Side-chain swaps in an antibody Fv against a PadR family regulator

The target is a PadR family transcriptional regulator from Alphaproteobacteria: MPFELGNWESQVRKGLLELVLLTLLQRGERYGYELVRATRDALGSAIIEGTVYPILTRLARDGLITHRWSTDDTAQPRKYYRLTADGIAVLKEMSDRWLKQDESIRRLLMESTR

The starting binder is an antibody Fv: VH: EVQLVESGGGLVQPGGSLRLSCAASGFKDSFDYVHWVRQAPGKGLEWVASIILYIKITYYADSVKGRFTISADTSKNTAYLQMNSLRAEDTAVYYCAREYIDTGDDPSPGLSYWGQGTLVTVSS VL: DIQMTQSPSSLSASVGDRVTITCRASQSIFNDLAWYQQKPGKAPKLLIYSASKLQSGVPSRFSGSRSGTDFTLTISSLQPEDFATYYCQQYYIFSSEATFGQGTKVEIK

The predicted pose of the binder on its target:
């Protein structure tokens, strides 16, 4: 099978979605639609609701995030997501591992261009 | 509770340097932000710089980029603003402020903790 | 760069008045907006975060709302201690800046 850059990019984005979603919730709760938009802005237009919401469901099942329904006076209730204490702890660990891996990959790429 | 104390302000000539310190309890390696915000006499608030304590990522206003450096030493519970190549328009009260968001499962962004401010005067 | 246009720059009001202050962001910032009160010689005080959430210890006469890129601080019944200068601040997740509006001075009529 021929190699396609789009497939590689898709796998990279999929591997990062949990880190991105936990990071987006770091500074407070966010409405689900805004999370989809923000994730798309960070990782590209291939990110859609069908990509994001299943991961939010799994993060909630794992106790890393939780949600509430809006108390605003709107025609349709909104689902707001927020980090739990466990979610913050996992985000710290993910950040450490990502930053270390990023450093290693950058070093490798710079050495391969010498 | 968090209490922030700035120090290091004073009178300095244009082109000079000054280092501000912001001492606080609880400057642990957290996702909290520390900000420097300044206010020239009779003027509004101007954001200057930020640092995320855990990952040490820094941000600067265009007006100070290349001249100012924010840093933090969490083992000493202190953040710093190194100010180089100072200009008259840098004259202001400098506030240290903390965004305390690493609080378990209910972060509250926004600058909820502020120091008293330290005056920096850049004059010949 | 995200520009925050705050209006009005000043207003005169009487105790008991309903006061409305607005900030417009030059682009979408979601709900990443805070409101501050500052009295002369004092550090600013956080009133509202996340556009509409009331900070602990802030009286319930203060409220915040969002419509698109327009944000509003409302004081439902102005009190004598509310004469101060008010600032909005954006902290949009993808901005490298944390920009303040120009401020609104609320003065006694």
């Amino acid at each position: 099978m021929p190699f396609e850059l789009g497939n590689w990019e898709s796998q990279v984005r999929k591997g990062l979605l949990e880190l991105v979603l936990l990071t987006l919730l770091q500074r407070g709760e966010r409405y689900g639609y805004e999370l989809v938009r923000a994730t798309r802005d960070a990782l590209g237009s291939a990110i859609i609701e069908g990509t994001v919401y299943p991961i939010l469901t799994r993060l909630a099942r794992d106790g890393l995030i939780t949600h509430r329904w809006s108390t605003d006076d709107t025609a349709q209730p909104r689902k707001y997501y927020r980090l739990t204490a466990d979610g913050i702890a996992v985000l710290k660990e993910m950040s450490d591992r990502w930053l270390k891996q990023d450093e290693s990959i950058r070093r490798l790429l710079m050495e391969s261009t010498r | 509770e968090v209490q922030l104390v700035e120090s290091g302000g004073g009178l300095v000539q244009p082109g000079g340097s000054l280092r501000l310190s912001c001492a606080a309890s609880g400057f642990k390696d957290s996702f909290d932000y520390v900000h420097w915000v300044r206010q020239a006499p009779g003027k509004g608030l101007e954001w200057v710089a930020s640092i995320i304590l855990y990952i040490k990522i820094t941000y600067y206003a265009d007006s100070v980029k290349g001249r100012f450096t924010i840093s933090a030493d969490t083992s000493k519970n202190t953040a710093y603003l190194q100010m180089n190549s100072l200009r008259a328009e840098d004259t202001a009260v400098y506030y240290c402020a903390r965004e305390y968001i690493d609080t378990g499962d209910d972060p509250s962004p926004g600058l909820s903790y502020w120091g008293q401010g330290t005056l920096v005067t850049v004059s010949s | 760069d995200i520009q925050m246009t705050q209006s009005p720059s000043s207003l005169s009001a009487s105790v008991g008045d309903r006061v409305t202050i607005t900030c417009r962001a030059s682009q979408s910032i979601f709900n990443d907006l805070a409101w501050y009160q500052q009295k002369p010689g004092k550090a600013p005080k956080l009133l509202i975060y996340s556009a509409s959430k009331l900070q602990s210890g802030v009286p319930s006469r203060f409220s915040g709302s969002r419509s698109g890129t327009d944000f509003t601080l409302t004081i439902s019944s102005l009190q004598p201690e509310d004469f101060a200068t008010y600032y909005c601040q954006q902290y949009y997740i993808f901005s490298s800046e944390a920009t303040f509006g120009q401020g609104t001075k609320v003065e006694i009529k």

The site centers on a target loop containing R27, flanked by hydrophobic helix surface (L24, A38, L91, L99) and charged side chains (R30, E34, R82, K92). Every structure and binding outcome here is a computed prediction, and none has been measured. Binder residues are labelled heavy or light, and unlabelled residues belong to the target. Numbering is sequential along each chain rather than following an antibody scheme. Each mutant is compared with the parent sequence, the best design up to that point.

The first mutant is heavy D29Q/light D32W. Heavy D29 only grazes K92, while light D32, in CDR-L1, forms a salt bridge with R30. The pair is predicted to leave the binder far less able to bind. No reliable pose emerges. Trading a charge partner of R30 for a bulky ring is a plausible cause, though the swaps are not tested apart.

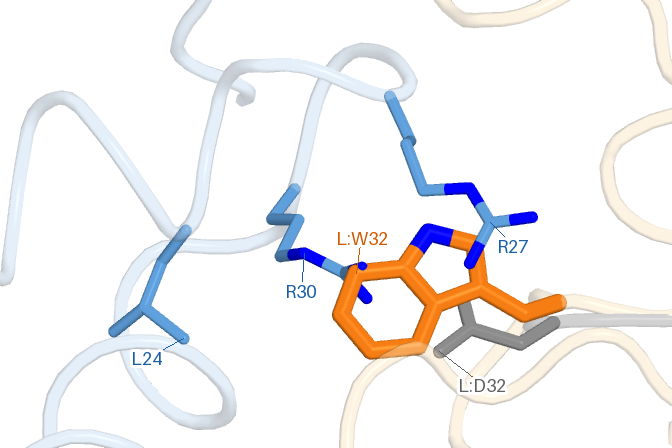
Light D32W overlaid on the parent pose near target L24, R27 and R30, with the old side chain gray, the new one orange and target residues blue. Each close-up shows one of several predicted models, with close polar atoms joined by dashes; the text follows the consensus of the predictions, so the two can differ.

Heavy Y33E replaces a CDR-H1 tyrosine that lies against R27. Benchmarked against the parent sequence, it ranks far lower for predicted binding. The model cannot place the binder with confidence. Although glutamate could in principle pair with arginine, this position seems to need the broad face of a ring.

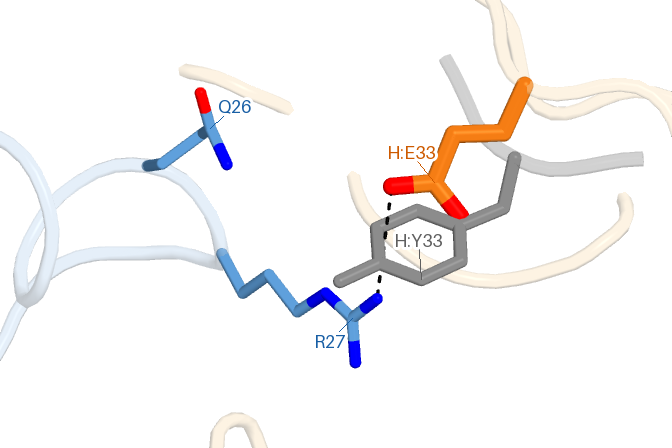
Heavy Y33E with target Q26 and R27.

Light Y92L changes a CDR-L3 residue in marginal contact with D41. In this model, the swap appears to leave the binder much worse at binding. Its placement becomes uncertain, which so slight a contact does not explain. The ring may support the shape of its own loop.

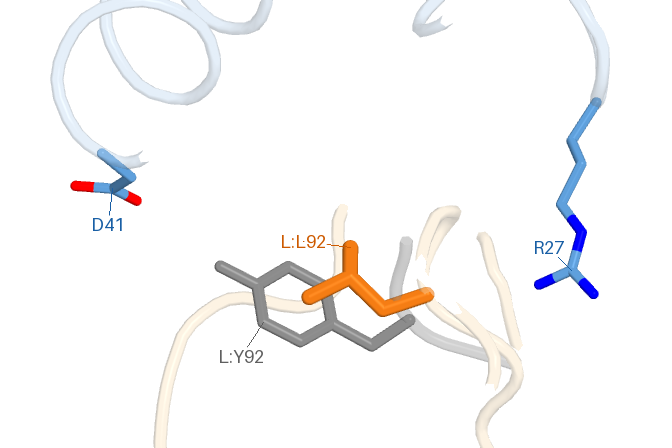
Light Y92L with target R27 and D41.

Light F30G/Y91Q changes two aromatics: light F30 covers E34, R37 and A38, and light Y91 rests on R27. In the computational screen, the pair is predicted to weaken binding sharply. No dependable complex results. Glycine has no side chain and glutamine is polar, so lost packing at either position could be responsible.

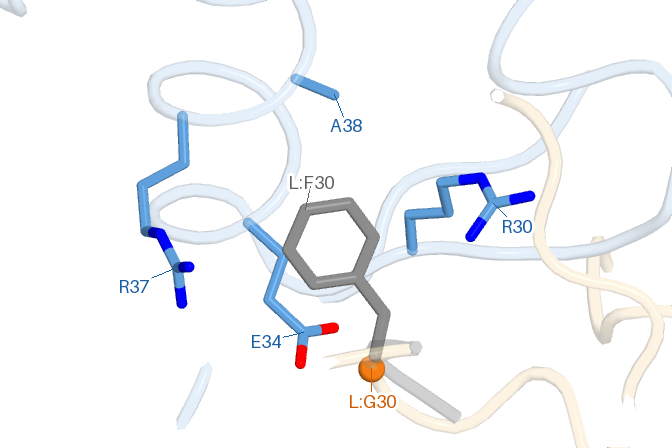
Light F30G overlaid on the parent pose, with target R30, E34, R37 and A38.

In heavy D102W/light F94W, the old CDR-H3 aspartate pairs with K92, and the old CDR-L3 phenylalanine contacts L24, A38, D41 and A42. Computationally, the mutant binds comparably to the parent sequence, which remains the starting design. Heavy W102 meets I88, while light W94 covers V20, L24, A38 and A42 and hydrogen-bonds to the A38 backbone. The new contacts may be offset by the loss of the K92 salt bridge and of another between heavy D105 and R82.

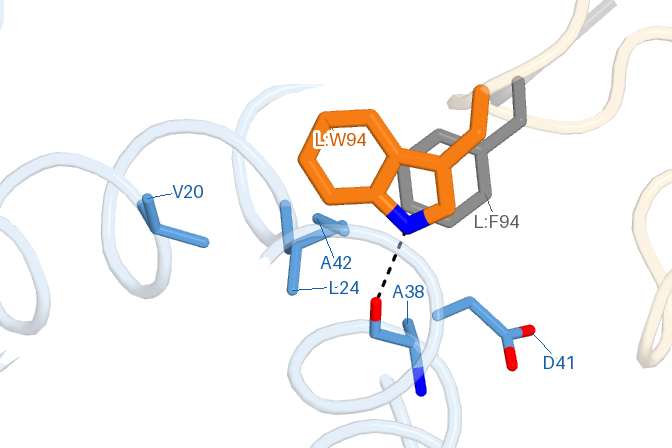
Light F94W with target V20, L24, A38, D41 and A42.

Heavy I57L/light Y91L alters a CDR-H2 residue with no persistent target contact and the CDR-L3 tyrosine resting on R27. The prediction: a better binder, which becomes the parent sequence. Light L91 still lies against R27 and adds a backbone hydrogen bond to it, and heavy Y33 gains a hydrogen bond to Q26. A smaller hydrophobic side chain may let CDR-L3 settle around the arginine. Heavy L57 also lacks a lasting contact, but an indirect contribution cannot be excluded.

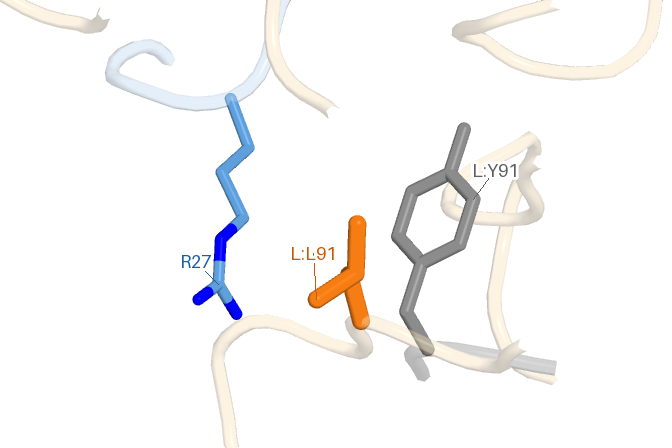
Light Y91L with target R27.

Heavy H35E/D106W changes residues that only brush R27 and R82, respectively. The mutant is expected to be far less able to bind the target. The model finds no trustworthy pose, so contacts offer no explanation. Heavy position 35 usually lies partly buried near the junction of the variable domains, where a charge could be costly, and tryptophan might distort CDR-H3.

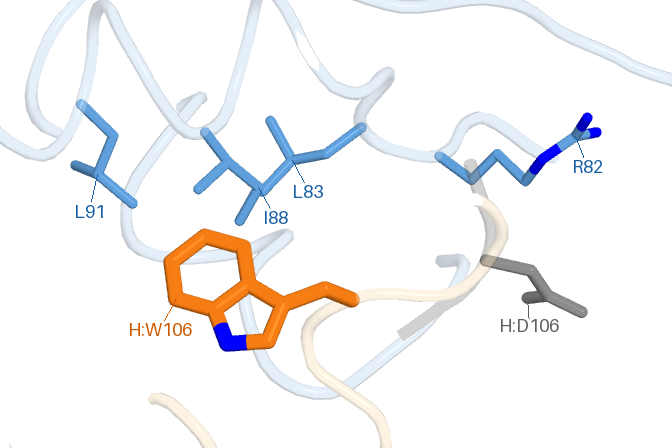
Heavy D106W overlaid on the parent pose, with target R82, L83, I88 and L91.

Heavy D102M/light F30L replaces the aspartate paired with K92 and the phenylalanine now lying on E34 and A38. Set against the parent sequence, it ranks higher for predicted binding, and both swaps are carried forward. Heavy M102 just reaches I88, light L30 contacts R30 and A38, and light N31 gains a hydrogen bond to R30. The K92 salt bridge thus looks dispensable. Leucine may fit CDR-L1 better around R30, though the gain cannot be assigned to either swap.

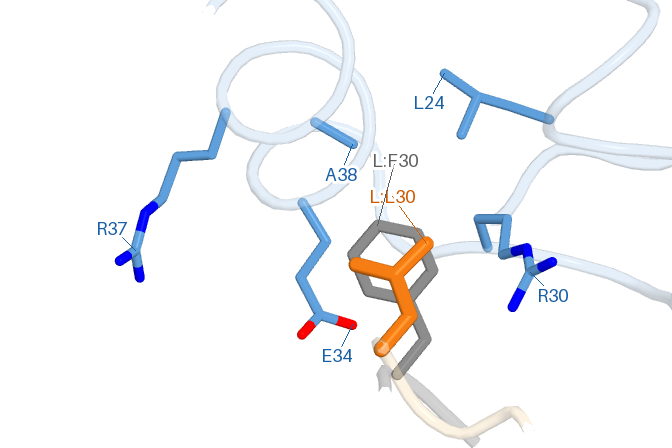
Light F30L with target L24, R30, E34, R37 and A38.

Heavy M102Y exchanges the methionine at the edge of I88. In this model, it appears to make the binder better at binding, and it joins the parent sequence. The tyrosine packs against Q26 and I88 and hydrogen-bonds to the backbone of L25 and Q26. Nearby, heavy D106 gains a salt bridge with R82 and heavy P107 meets G28, although light K53 loses its salt bridge with E29. A rigid ring with a polar tip probably suits this spot, where hydrophobic surface adjoins exposed backbone.

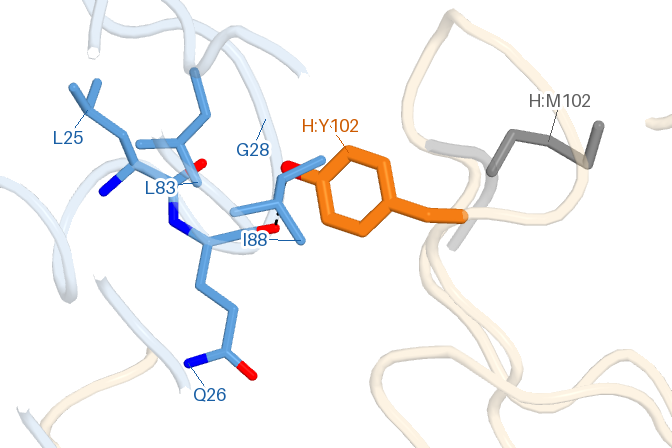
Heavy M102Y with target L25, Q26, G28, L83 and I88.

Heavy I55K/light I93W replaces two isoleucines, the heavy one on S95, D96 and L99 and the light one on T23, L24 and Q26. The screen predicts weaker binding. Of those contacts, the lysine keeps only L99, forming no salt bridge with D96, and the tryptophan keeps only T23. Heavy Y33 and light L91 also lose their packing against R27. Compact side chains may seat better on these helices and so preserve the central contacts.

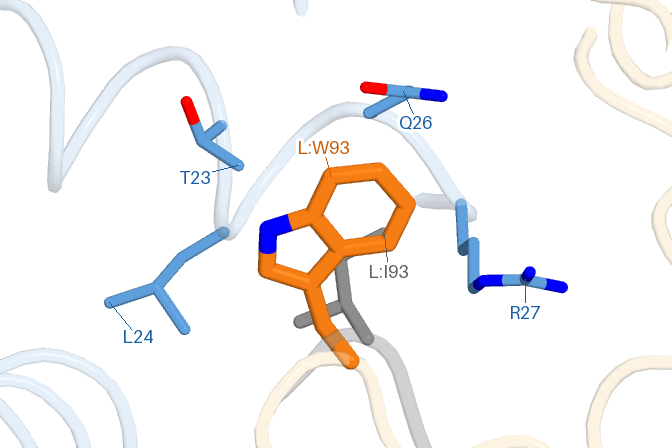
Light I93W with target T23, L24, Q26 and R27.

Light Y92F removes the hydroxyl from a tyrosine that now skims R27 and A38. Computed binding is comparable to that of the parent sequence, and the swap is not kept. The phenylalanine makes only faint contact with R27. Taken with the large loss for leucine in the starting design, this suggests that the ring matters, perhaps structurally, while the hydroxyl adds little.

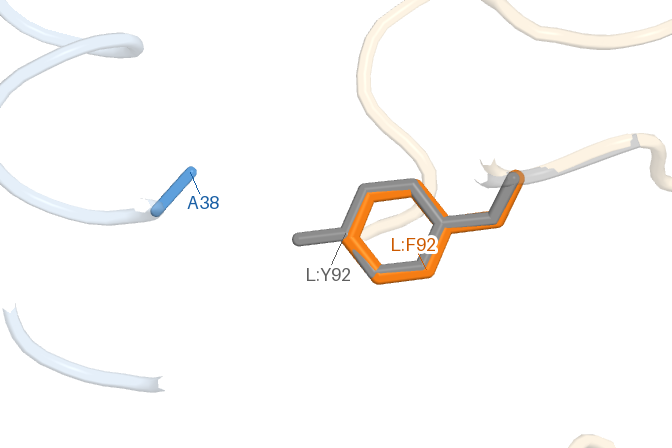
Light Y92F with target A38.

Heavy Y102I replaces the tyrosine that contacts Q26 and I88 and bonds to the L25 and Q26 backbone. The modelled result: a worse binder. Isoleucine still touches Q26 and I88 but makes neither hydrogen bond, and the links from heavy D106 to R82 and heavy P107 to G28 disappear. As with methionine, hydrophobic contact alone seems insufficient to anchor CDR-H3 as tyrosine does.

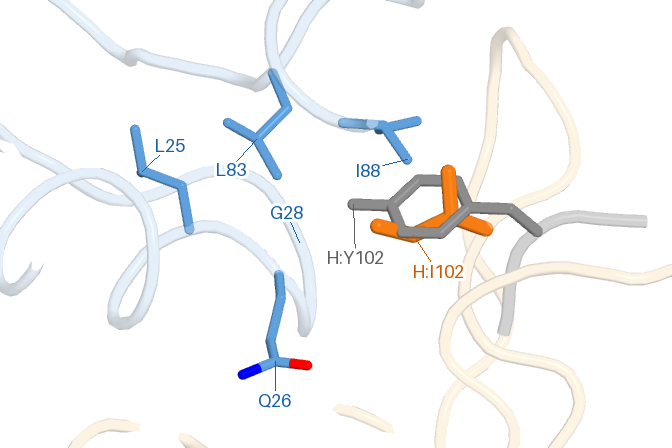
Heavy Y102I with target L25, Q26, G28, L83 and I88.

Heavy P109G/light S50R changes a CDR-H3 proline lying against R27 and a CDR-L2 serine that scarcely reaches it. The pair is predicted to leave the binder much less able to bind. Glycine retains little contact with R27, and the new arginine meets G28. Heavy Y102 shifts off I88, and heavy D105 loses its backbone hydrogen bond to R82. A looser CDR-H3, or a large cation beside an already basic patch, could account for the loss.

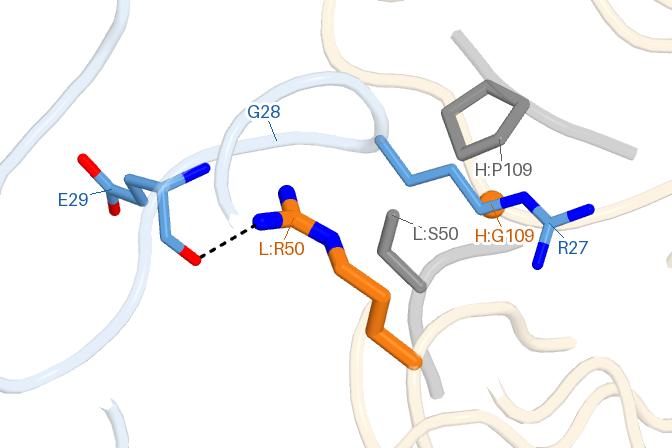
Light S50R and heavy P109G with target R27, G28 and E29.

Heavy Y102E/light L91F replaces the tyrosine spanning L25, Q26 and I88 and the leucine on R27. Compared with the parent sequence, the mutant ranks far lower for predicted binding. Heavy E102 has no stable target contact, whereas light F91 keeps both the packing and the backbone hydrogen bond with R27. That points toward the lost tyrosine, in line with the isoleucine result, although the larger light-chain residue may also contribute.

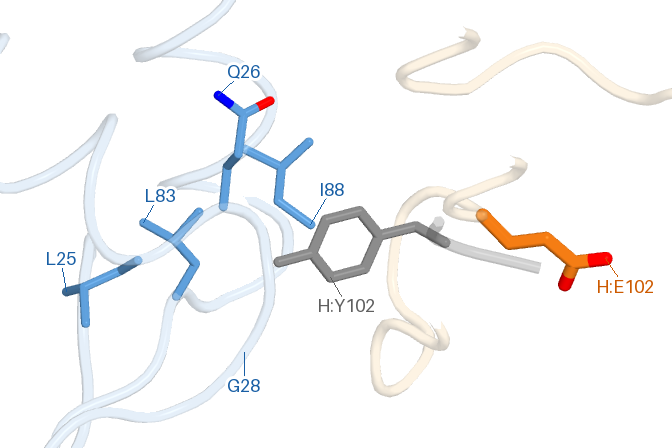
Heavy Y102E with target L25, Q26, G28, L83 and I88.

In heavy Y33L/D106Y, the old tyrosine hydrogen-bonds to Q26 and rests on R27, and the old aspartate pairs with R82. In this model, the binder appears far worse at binding. The new residues only graze R27 and R82, respectively, and heavy Y102 loses its bond to the Q26 backbone. Both glutamate and leucine at heavy position 33 therefore accompany large losses, consistent with a need for tyrosine, but here the missing salt bridge may share the blame.

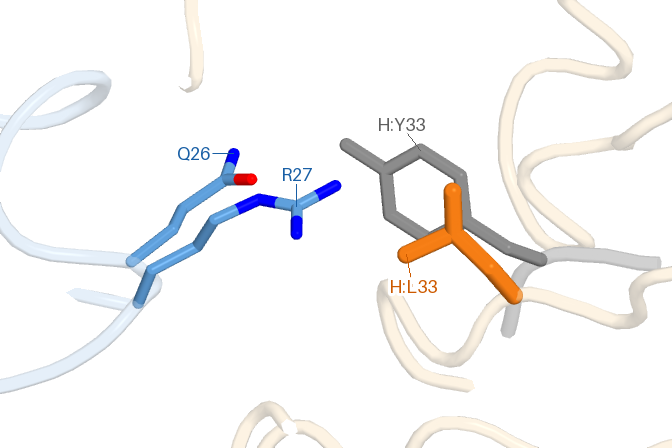
Heavy Y33L with target Q26 and R27.

Heavy Y54L/light S50P changes a CDR-H2 tyrosine lying along K92 and the serine at the fringe of R27. The screen predicts greatly weakened binding. Leucine still contacts K92, proline makes no consistent contact, and heavy Y102 loses both I88 and its bond to the Q26 backbone. Proline may distort CDR-L2 and disturb the neighboring CDR-H3, or leucine may cover K92 less well. The contacts do not settle which.

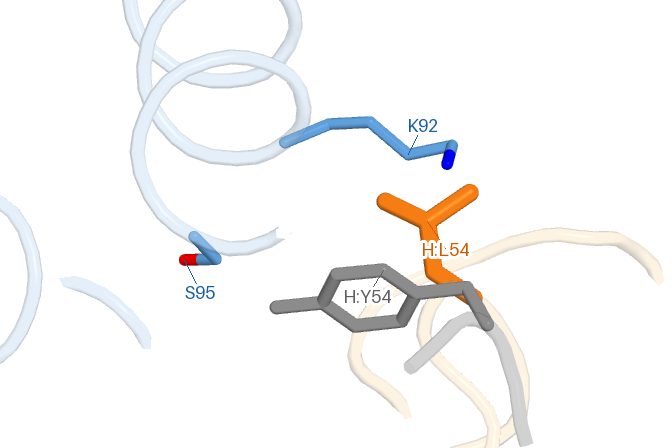
Heavy Y54L with target K92 and S95.

The best design overall carries heavy I57L/D102Y and light F30L/Y91L: VH: EVQLVESGGGLVQPGGSLRLSCAASGFKDSFDYVHWVRQAPGKGLEWVASIILYIKLTYYADSVKGRFTISADTSKNTAYLQMNSLRAEDTAVYYCAREYIYTGDDPSPGLSYWGQGTLVTVSS VL: DIQMTQSPSSLSASVGDRVTITCRASQSILNDLAWYQQKPGKAPKLLIYSASKLQSGVPSRFSGSRSGTDFTLTISSLQPEDFATYYCQQLYIFSSEATFGQGTKVEIK

It ranks far above the starting design for predicted binding, and its modelled interface is moderately confident.

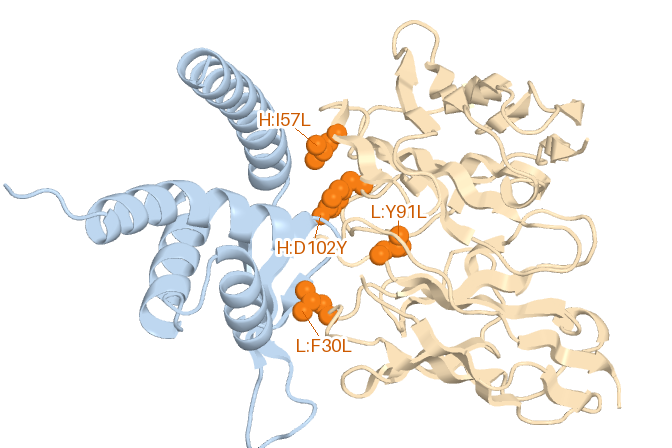
The final complex, with the target pale blue, the binder pale orange and side chains that differ from the start as orange spheres.

The predictions favor a binder that surrounds R27, with tyrosine at heavy 33, an acid at heavy 99, proline at heavy 109 and leucine at light 91. The clearest single gain comes from tyrosine at heavy 102, which reaches I88 while bonding to the L25 and Q26 backbone. Around this center, the favored design sets heavy D106 against R82, light D32 against R30 and light R66 against E34. Hydrophobic and aromatic side chains cover the flanks: heavy F31, Y54 and I55 along the helix from I88 to L99, light I93 and F94 around L24, and light L30 beside R30. Light 92 appears to need an aromatic ring despite its slight contact.

The predictions disfavor an acid at heavy 33, leucine at light 92 and purely aliphatic side chains in place of tyrosine at heavy 102. More tentatively, since the evidence comes from paired swaps, they argue against replacing the acids facing R30 and R82 with aromatics, putting glycine at light 30 or heavy 109, putting arginine or proline at light 50, and using long or bulky residues at heavy 55 and light 93.